A tryptophan on one of the target's helices marked this site, close to a pair of histidine-bearing loops and a stretch of hydrophobic surface. The target was a bacterial sirohydrochlorin cobaltochelatase, and the design was a 72-residue helical minibinder. All structures here were modeled, so every effect on binding is a prediction and none is a measurement.

Target sequence: MDDAANHSPDRAGLILLAHGSRDPLWRQPIEAVHQLVQAMQPGLPCMCAYLDACAPDLPAAAQSLIAQGVKHLIVLPLFLGTGKHAREDIPRLLDELRRQHPGCQFDLQTAAGENPRVTSLLAQLAIEAAAGTEALKHTDFK

Starting binder: SMSPEERLAVYRALAKDGSLSEQVEAFLMASQLSQELMDEGHDEYEELIEEADQIMWMALWRAAQAMEENNQ

A model of the two together, with the target as the first chain:
Amino acid sequence: MDDAANHSPDRAGLILLAHGSRDPLWRQPIEAVHQLVQAMQPGLPCMCAYLDACAPDLPAAAQSLIAQGVKHLIVLPLFLGTGKHAREDIPRLLDELRRQHPGCQFDLQTAAGENPRVTSLLAQLAIEAAAGTEALKHTDFK
Amino acid sequence: SMSPEERLAVYRALAKDGSLSEQVEAFLMASQLSQELMDEGHDEYEELIEEADQIMWMALWRAAQAMEENNQ
Repeated sequence: MDDAANHSPDRAGLILLAHGSRDPLWRQPIEAVHQLVQAMQPGLPCMCAYLDACAPDLPAAAQSLIAQGVKHLIVLPLFLGTGKHAREDIPRLLDELRRQHPGCQFDLQTAAGENPRVTSLLAQLAIEAAAGTEALKHTDFK
Repeated sequence: SMSPEERLAVYRALAKDGSLSEQVEAFLMASQLSQELMDEGHDEYEELIEEADQIMWMALWRAAQAMEENNQ
């Protein structure tokens, strides 16, 4: 009881897991998600991690957050189109991380593209883009 | 006919530098190509599927920015 007041409660940390790119431009959509998470939840430890092509990778991001005192790592794959790598490589990487860090829980979330709320958002954006394009060409703005 | 690699190169350019309508097109076409490649199931397509994912993210992010600018 009293020791909990002397130590921060088990802190969740968030890893936004994506495919990397050597070209920083192509990481910007992922970094934008990261920036929004930090703005909305400033106290939540959060990092991007990349499966390939750039740093940090998943093990390095996990080690960094654990060094900050995170005991529960939530891994959210930011994939819209998911191939075999996401289905096979991530669980293997997480099993190894669990062995290396037995004091930390690792919780793999469903990929963003499989979340019904993301599907609804993408449908809404597609409809708005089509309507906006038609509205700009056919509008009677005075 | 265009190979998957040639198709992705077109969608990549549209996602990065296209108009709003071209960015929506790039998103939809990359998504369609990714599904075609997953349905074929060949391991050598995995890098192309990953690239399609990045194109979809870029196209979505750019299109959303363009729509915000038009609504202001």

The binder's third helix made most of the starting interface. Its Glu46, Glu50, Asp53 and Gln54 faced the target loops carrying His19 and His85, while its Trp57, Met58 and Trp61 gathered around target Pro29. From the first helix, Arg12 and Lys16 reached the target's Trp26 and Leu25, and from the second, Phe27 met target Leu80 and Leu122. Each trial was compared with the best design so far, called the reference. All changes were to the binder.

## Trial 1: Position 55

Leucine in place of Ile55 gave a large predicted loss. The isoleucine had only grazed target Trp26, yet with leucine the binder could not be placed reliably. So marginal a contact does not explain the result, and the starting design remained the reference.

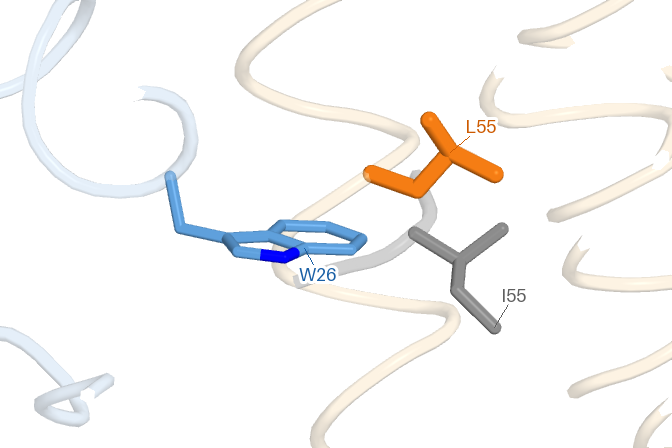
Leucine in place of Ile55 near target Trp26, with the old side chain gray, the new one orange and the target blue. Here and below, any dashes link polar atoms that lie close in one sampled model; a bond that most other predictions lack is treated as absent in the text.

## Trial 2: Position 50

Alanine in place of Glu50 was favored by the calculation. The glutamate had rested against target His19, with its negative charge close to that of target Asp52. Alanine kept the histidine contact and probably relieved the repulsion. Elsewhere, binder Asp43 gained packing and a hydrogen bond with target His85, and binder Ile49 met target Thr82. This became the reference.

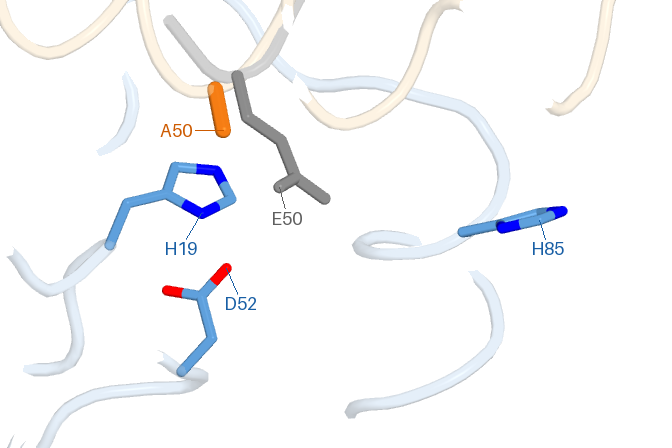
Alanine in place of Glu50, with target His19, Asp52 and His85.

## Trial 3: Positions 34, 54 and 61

Threonine in place of Ser34, tryptophan in place of Gln54 and methionine in place of Trp61 made a far poorer predicted binder, and were dropped. No dependable complex emerged. In the reference, Gln54 had hydrogen-bonded to the backbone of target His19 and Gly20, Trp61 had covered target Gln28, Pro29 and Ala32, and Ser34 had brushed target Gly81. A bulky indole at 54 may have crowded the loop, but no single change can be blamed.

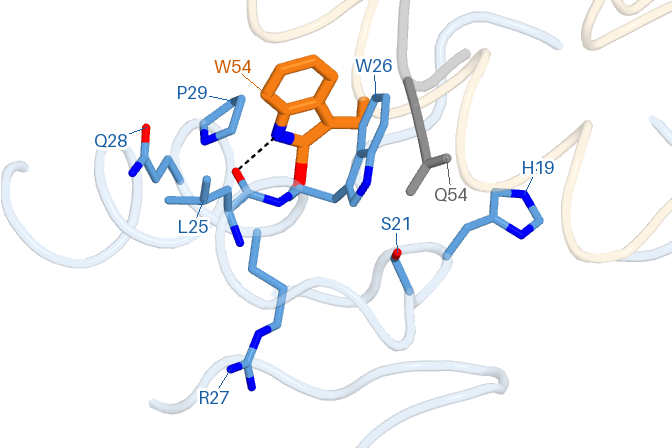
Tryptophan in place of Gln54, among target residues including His19, Ser21 and Trp26.

## Trial 4: Positions 16 and 27

Leucine in place of Lys16, together with lysine in place of Phe27, was strongly disfavored. Lys16 had lain along target Leu25 and Trp26, and Phe27 against target Leu122; the variant had no trustworthy placement. Putting a charge against a hydrophobic leucine is a plausible cost, though its effect was not isolated. Neither change was kept.

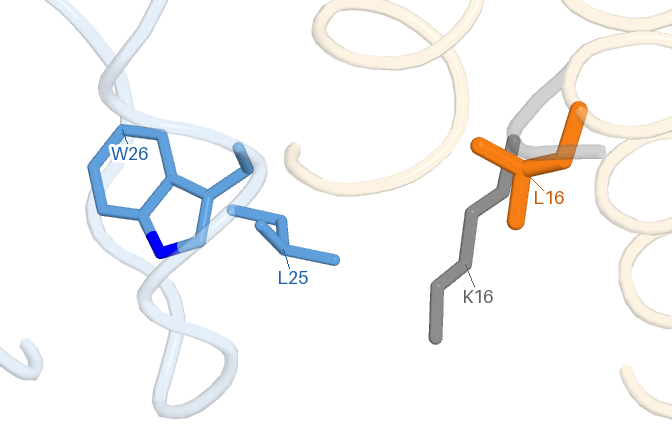
Leucine in place of Lys16, beside target Leu25 and Trp26.

## Trial 5: Position 16

Arginine in place of Lys16 brought a predicted gain and was carried forward. Both side chains contacted target Leu25 and Trp26, but arginine's flat, charged guanidinium group may suit the face of an indole better. Binder Glu46 also picked up packing with target Lys84, while binder Ile49 lost its contact with target Thr82.

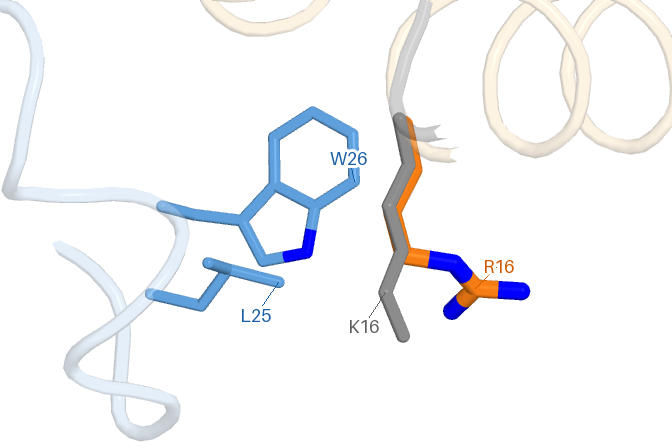
Arginine in place of Lys16, beside target Leu25 and Trp26.

## Trial 6: Position 12

Histidine in place of Arg12 was expected to hurt badly. The arginine had leaned on target Trp26, and without it the model gave no convincing binding arrangement. Histidine is shorter and mostly neutral, so it may have lacked the reach or the charge to engage that ring. Arg12 stayed.

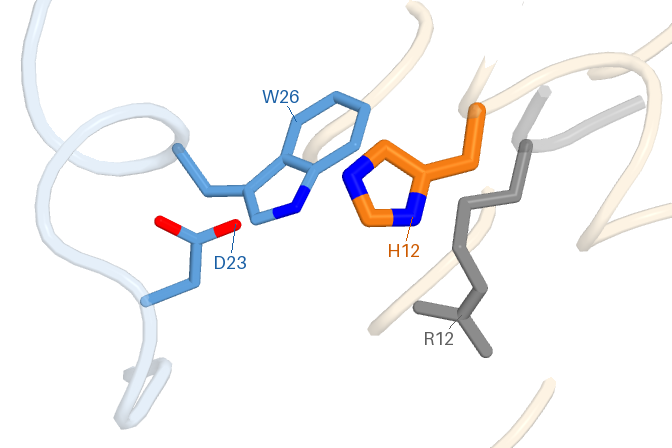
Histidine in place of Arg12, with target Asp23 and Trp26.

## Trial 7: Positions 23, 50 and 54

Leucine in place of Gln23, glutamate in place of Ala50 and serine in place of Gln54 produced a large predicted loss. Position 23 had no lasting target contact in either form. Glu50 brought its charge back near target Asp52, and Ser54 lost the backbone hydrogen bonds, merely skimming target His19 and Trp26. Either could have contributed, the charge effect being consistent with trial 2. The reference stood.

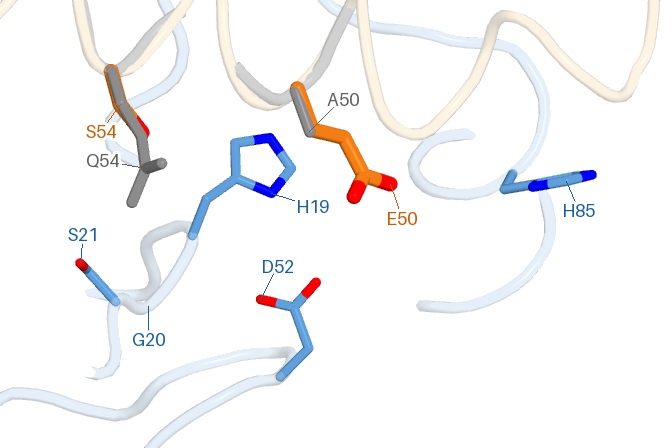
Serine in place of Gln54 and glutamate in place of Ala50, with target His19, Gly20, Ser21, Asp52 and His85.

## Trial 8: Positions 28 and 39

With phenylalanine in place of Leu28 and glutamate in place of Asp39, the design was a better predicted binder. Phe28 reached target Ala126, where leucine had made no consistent contact, while position 39 stayed off the interface. Binder Met67 lost its contact with target Ala129. The added ring is the more obvious explanation, but the changes were not tested separately. Both entered the reference.

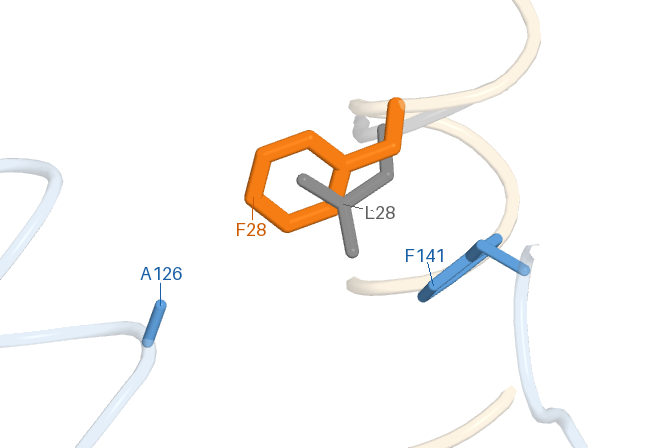
Phenylalanine in place of Leu28, with target Ala126 and Phe141.

## Trial 9: Positions 10, 54 and 61

Isoleucine in place of Val10, leucine in place of Gln54 and tyrosine in place of Trp61 were favored as a set, and all were kept. Position 10 did not engage the target. Leu54 gave up glutamine's backbone hydrogen bonds but still lay against target His19, and Tyr61 preserved the contacts with target Gln28, Pro29 and Ala32. Binder Met38 newly met target Gly83. The credit cannot be divided, but the hydrogen bonds from position 54 were apparently dispensable.

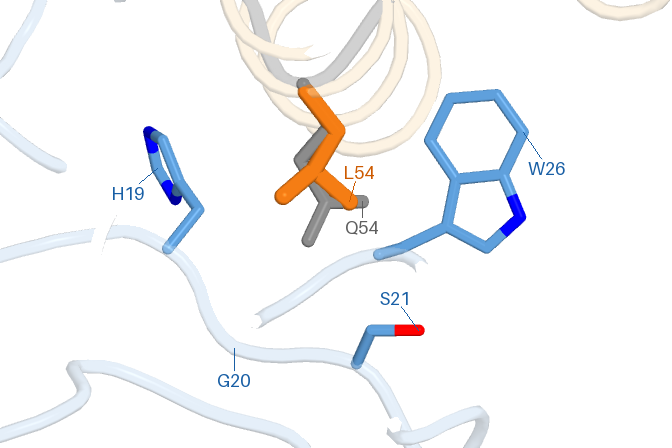
Leucine in place of Gln54, with target His19, Gly20, Ser21 and Trp26.

## Trial 10: Position 64

Glycine in place of Ala64 left the prediction about where it was. Neither residue held a contact with the target. Glycine tends to destabilize helices, but no clear cost showed here, and the reference kept alanine.

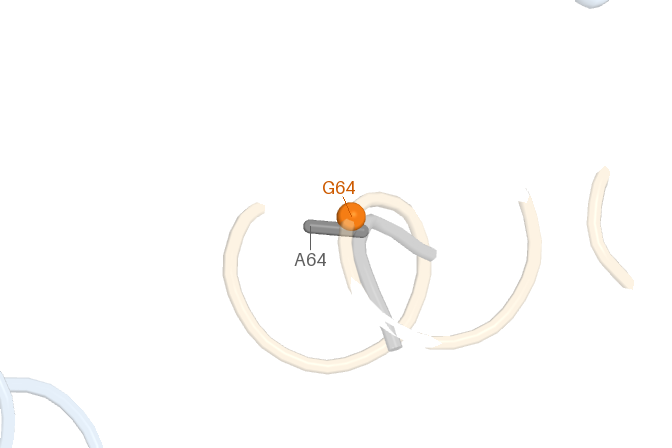
Glycine in place of Ala64, with no target residue near enough to draw.

## Trial 11: Position 7

Glutamine in place of Arg7 made no appreciable predicted difference and was not adopted. Unlike Arg12 on the same helix, this arginine had no regular partner on the target, nor did its replacement, which probably explains why the charge could go.

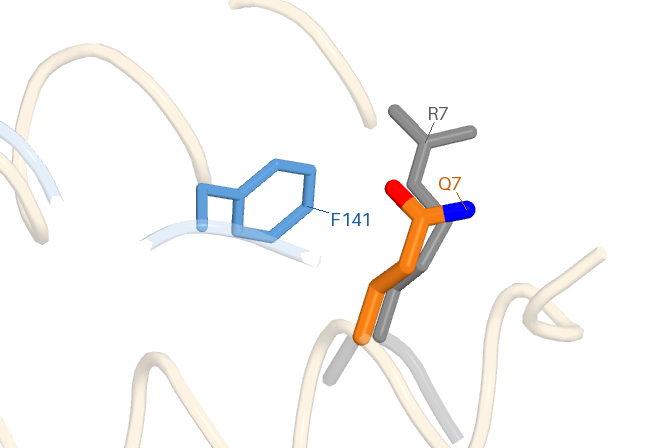
Glutamine in place of Arg7, with target Phe141.

## Trial 12: Positions 16, 46 and 54

Tyrosine in place of Arg16, lysine in place of Glu46 and tyrosine in place of Leu54 were heavily disfavored by the calculation. The binder's position became too uncertain to read new contacts. Glu46 had hydrogen-bonded to the backbone of target Lys84 and His85, presumably as an acceptor, a role lysine cannot fill. The tyrosines also replaced arginine beside target Trp26 and added bulk beside target His19. Any of these could have mattered, and none was retained.

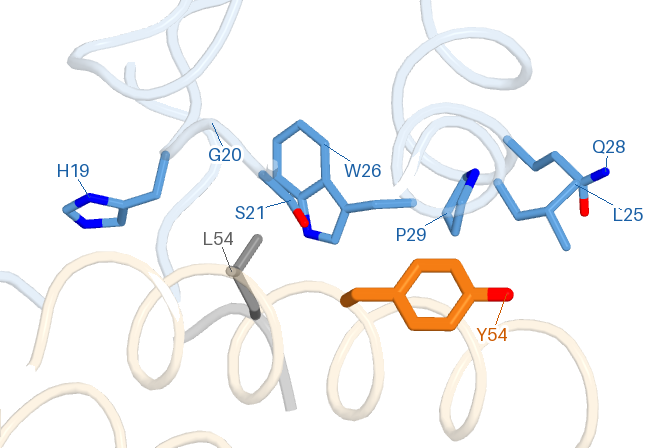
Tyrosine in place of Leu54, among target residues including His19, Gly20 and Trp26.

## Trial 13: Position 43

Glutamate in place of Asp43 was essentially neutral in the calculation. In this reference the aspartate only brushed target Lys84 and His85, whereas the longer glutamate hydrogen-bonded to His85. A bond at the edge of an interface competes with water, which may be why it added so little. Asp43 remained.

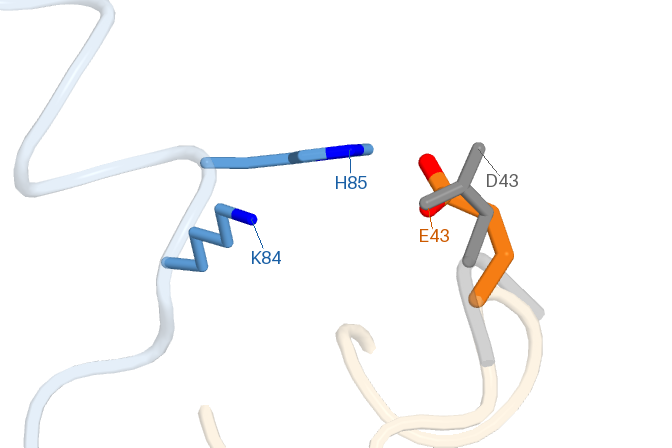
Glutamate in place of Asp43, beside target Lys84 and His85.

## Trial 14: Position 54

Histidine in place of Leu54 made a poorer predicted binder. Yet it restored hydrogen bonds to the backbone of target His19 and Gly20 and sat against target His19 and Ser21, while binder Ala63 gained contact with target Leu125. The contacts alone do not explain the loss; perhaps the new bonds failed to repay the cost of stripping water from a polar ring. Leucine stayed.

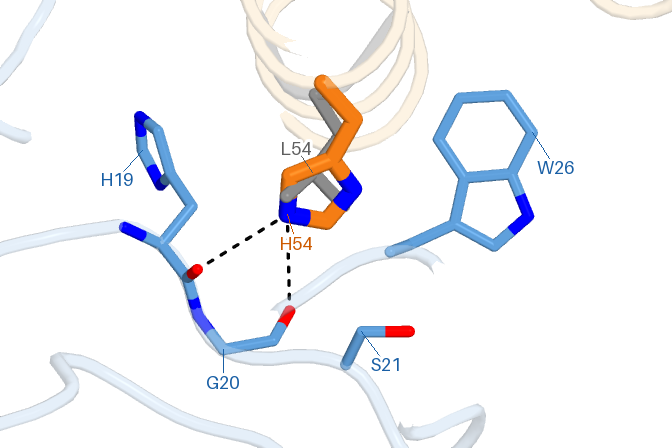
Histidine in place of Leu54, with target His19, Gly20, Ser21 and Trp26.

## Trial 15: Position 60

Alanine in place of Leu60 was expected neither to help nor to hurt. Shortening the side chain removed its contacts with target Leu122 and Leu125. Binder Phe27 and Met67 also served that patch and may have been enough. The reference retained Leu60.

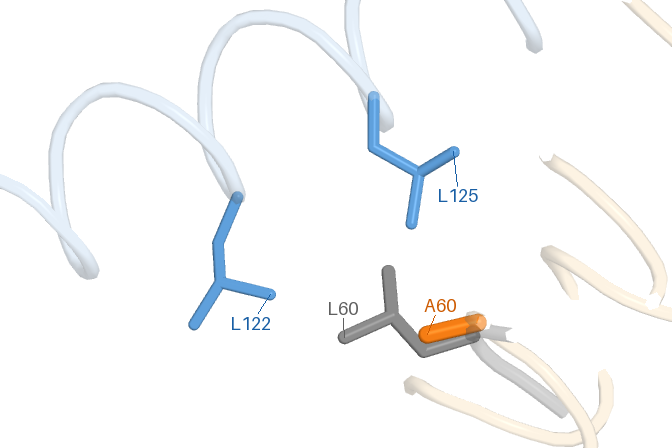
Alanine in place of Leu60, with target Leu122 and Leu125.

## Trial 16: Position 55

Leucine in place of Ile55, now tried on the current reference, gave a predicted loss, milder than in trial 1. Both isomers made only glancing contact with target Trp26, but binder Trp57 lost its contact with target Val33. The different branching may have altered how the third helix sat, an indirect effect that would fit both trials. Isoleucine was kept.

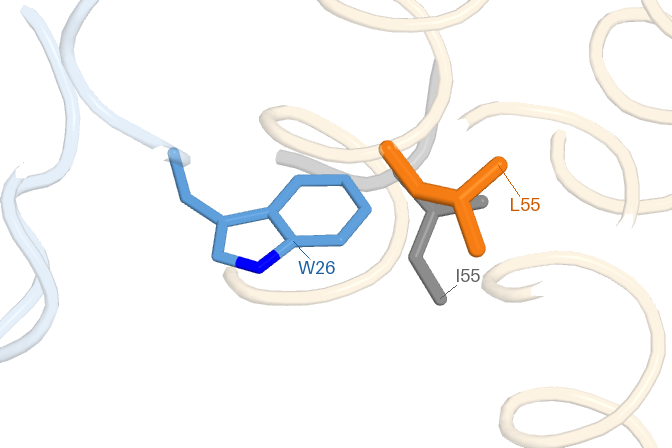
Leucine in place of Ile55, near target Trp26.

## Trial 17: Position 38

With leucine in place of Met38, predicted binding was about unchanged. Both rested on target Gly83, suggesting that either nonpolar side chain could cover this part of the loop. Methionine stayed in the reference.

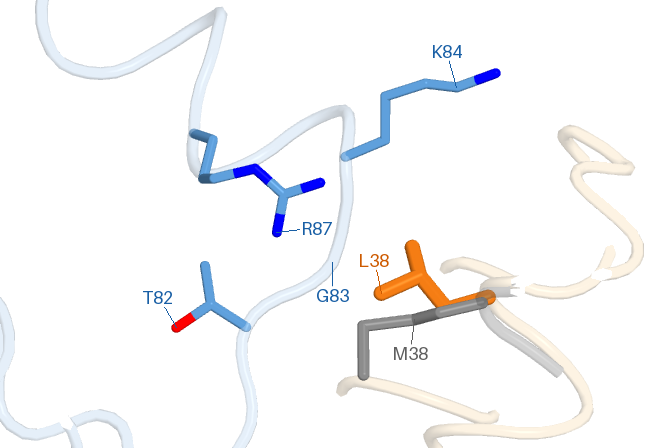
Leucine in place of Met38, with target Thr82, Gly83, Lys84 and Arg87.

## Trial 18: Positions 16, 46 and 61

Proline in place of Arg16, arginine in place of Glu46 and leucine in place of Tyr61 led to a large predicted loss and were discarded. Pro16 kept target Trp26 but lost Leu25, and proline can also distort a helix. Arg46 contacted and hydrogen-bonded to target His85, but gave up the loop's backbone bonds and Gly83. Leu61 held target Pro29 while losing Gln28 and Ala32. Although binder Ile55 settled against target Trp26, contacts thinned at every changed position, so the cause may have been shared.

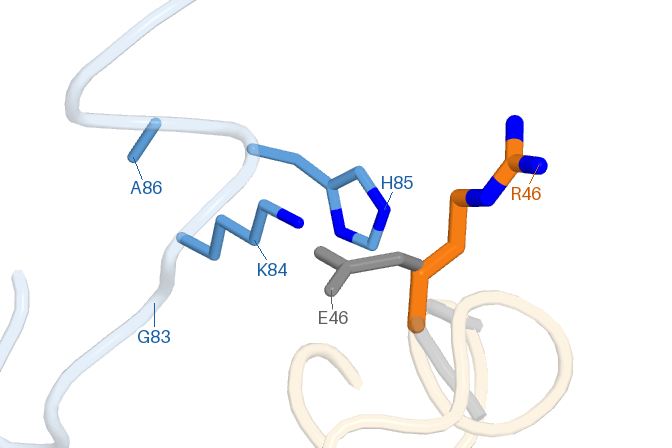
Arginine in place of Glu46, with target Gly83, Lys84, His85 and Ala86.

## Trial 19: Position 58

Phenylalanine in place of Met58 was disfavored, leaving the reference as it was. Both contacted target Leu25, Trp26 and Pro29, so no lost partner accounts for the result. Flexible methionine may fit that surface more comfortably than a rigid ring.

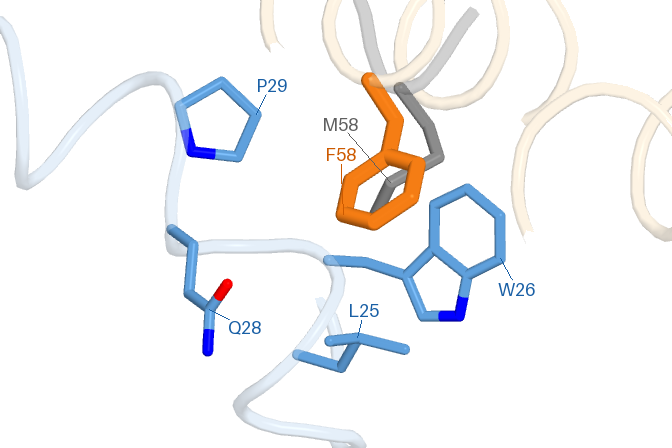
Phenylalanine in place of Met58, with target Leu25, Trp26, Gln28 and Pro29.

## The final design

The best design was the one from trial 9, a far better predicted binder than the start. It carried Ile10, Arg16, Phe28, Glu39, Ala50, Leu54 and Tyr61, and its interface was modeled with confidence.

Final binder: SMSPEERLAIYRALARDGSLSEQVEAFFMASQLSQELMEEGHDEYEELIAEADLIMWMALYRAAQAMEENNQ

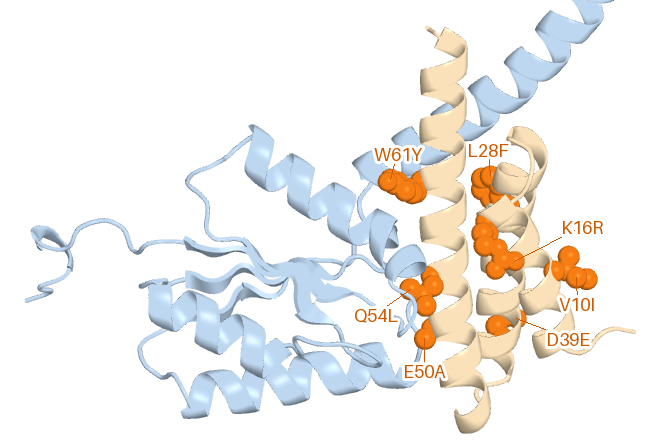
The final complex, with the target pale blue, the binder pale orange and the side chains that differ from the start as orange spheres.

## What this target wants

The predictions favored a binder whose third helix carries the interface. At its center, Trp57 lay among target Pro29, Ile30, Val33, Leu78 and Leu80 and hydrogen-bonded to the Leu78 backbone, while binder Asp53 bonded to the backbone of target Leu80 and Gly81. Neither was varied, so their importance is inferred from contacts alone.

Around target Trp26, the calculation preferred arginine at binder positions 12 and 16, flexible methionine at 58 and isoleucine at 55. Beside target His19, it favored small, uncharged alanine at 50, and leucine over histidine at 54. Glutamate at 46 for the target's His85 loop, an aromatic ring at 61 over target Pro29, and phenylalanines at 27 and 28 toward target Leu122 and Ala126 also belonged to the best design, though their evidence came only from combined changes. Binder positions 7, 38, 43, 60 and 64 tolerated the replacements tried.

The predictions argued against a negative charge near target Asp52, histidine at binder position 12, leucine at 55 and phenylalanine at 58. With less certainty, they also argued against a positive charge at 27 or 46 and a large aromatic at 54. Extra hydrogen bonds did not by themselves bring a predicted gain; the calculation appeared to favor side chains whose shape and charge matched their patch of the target.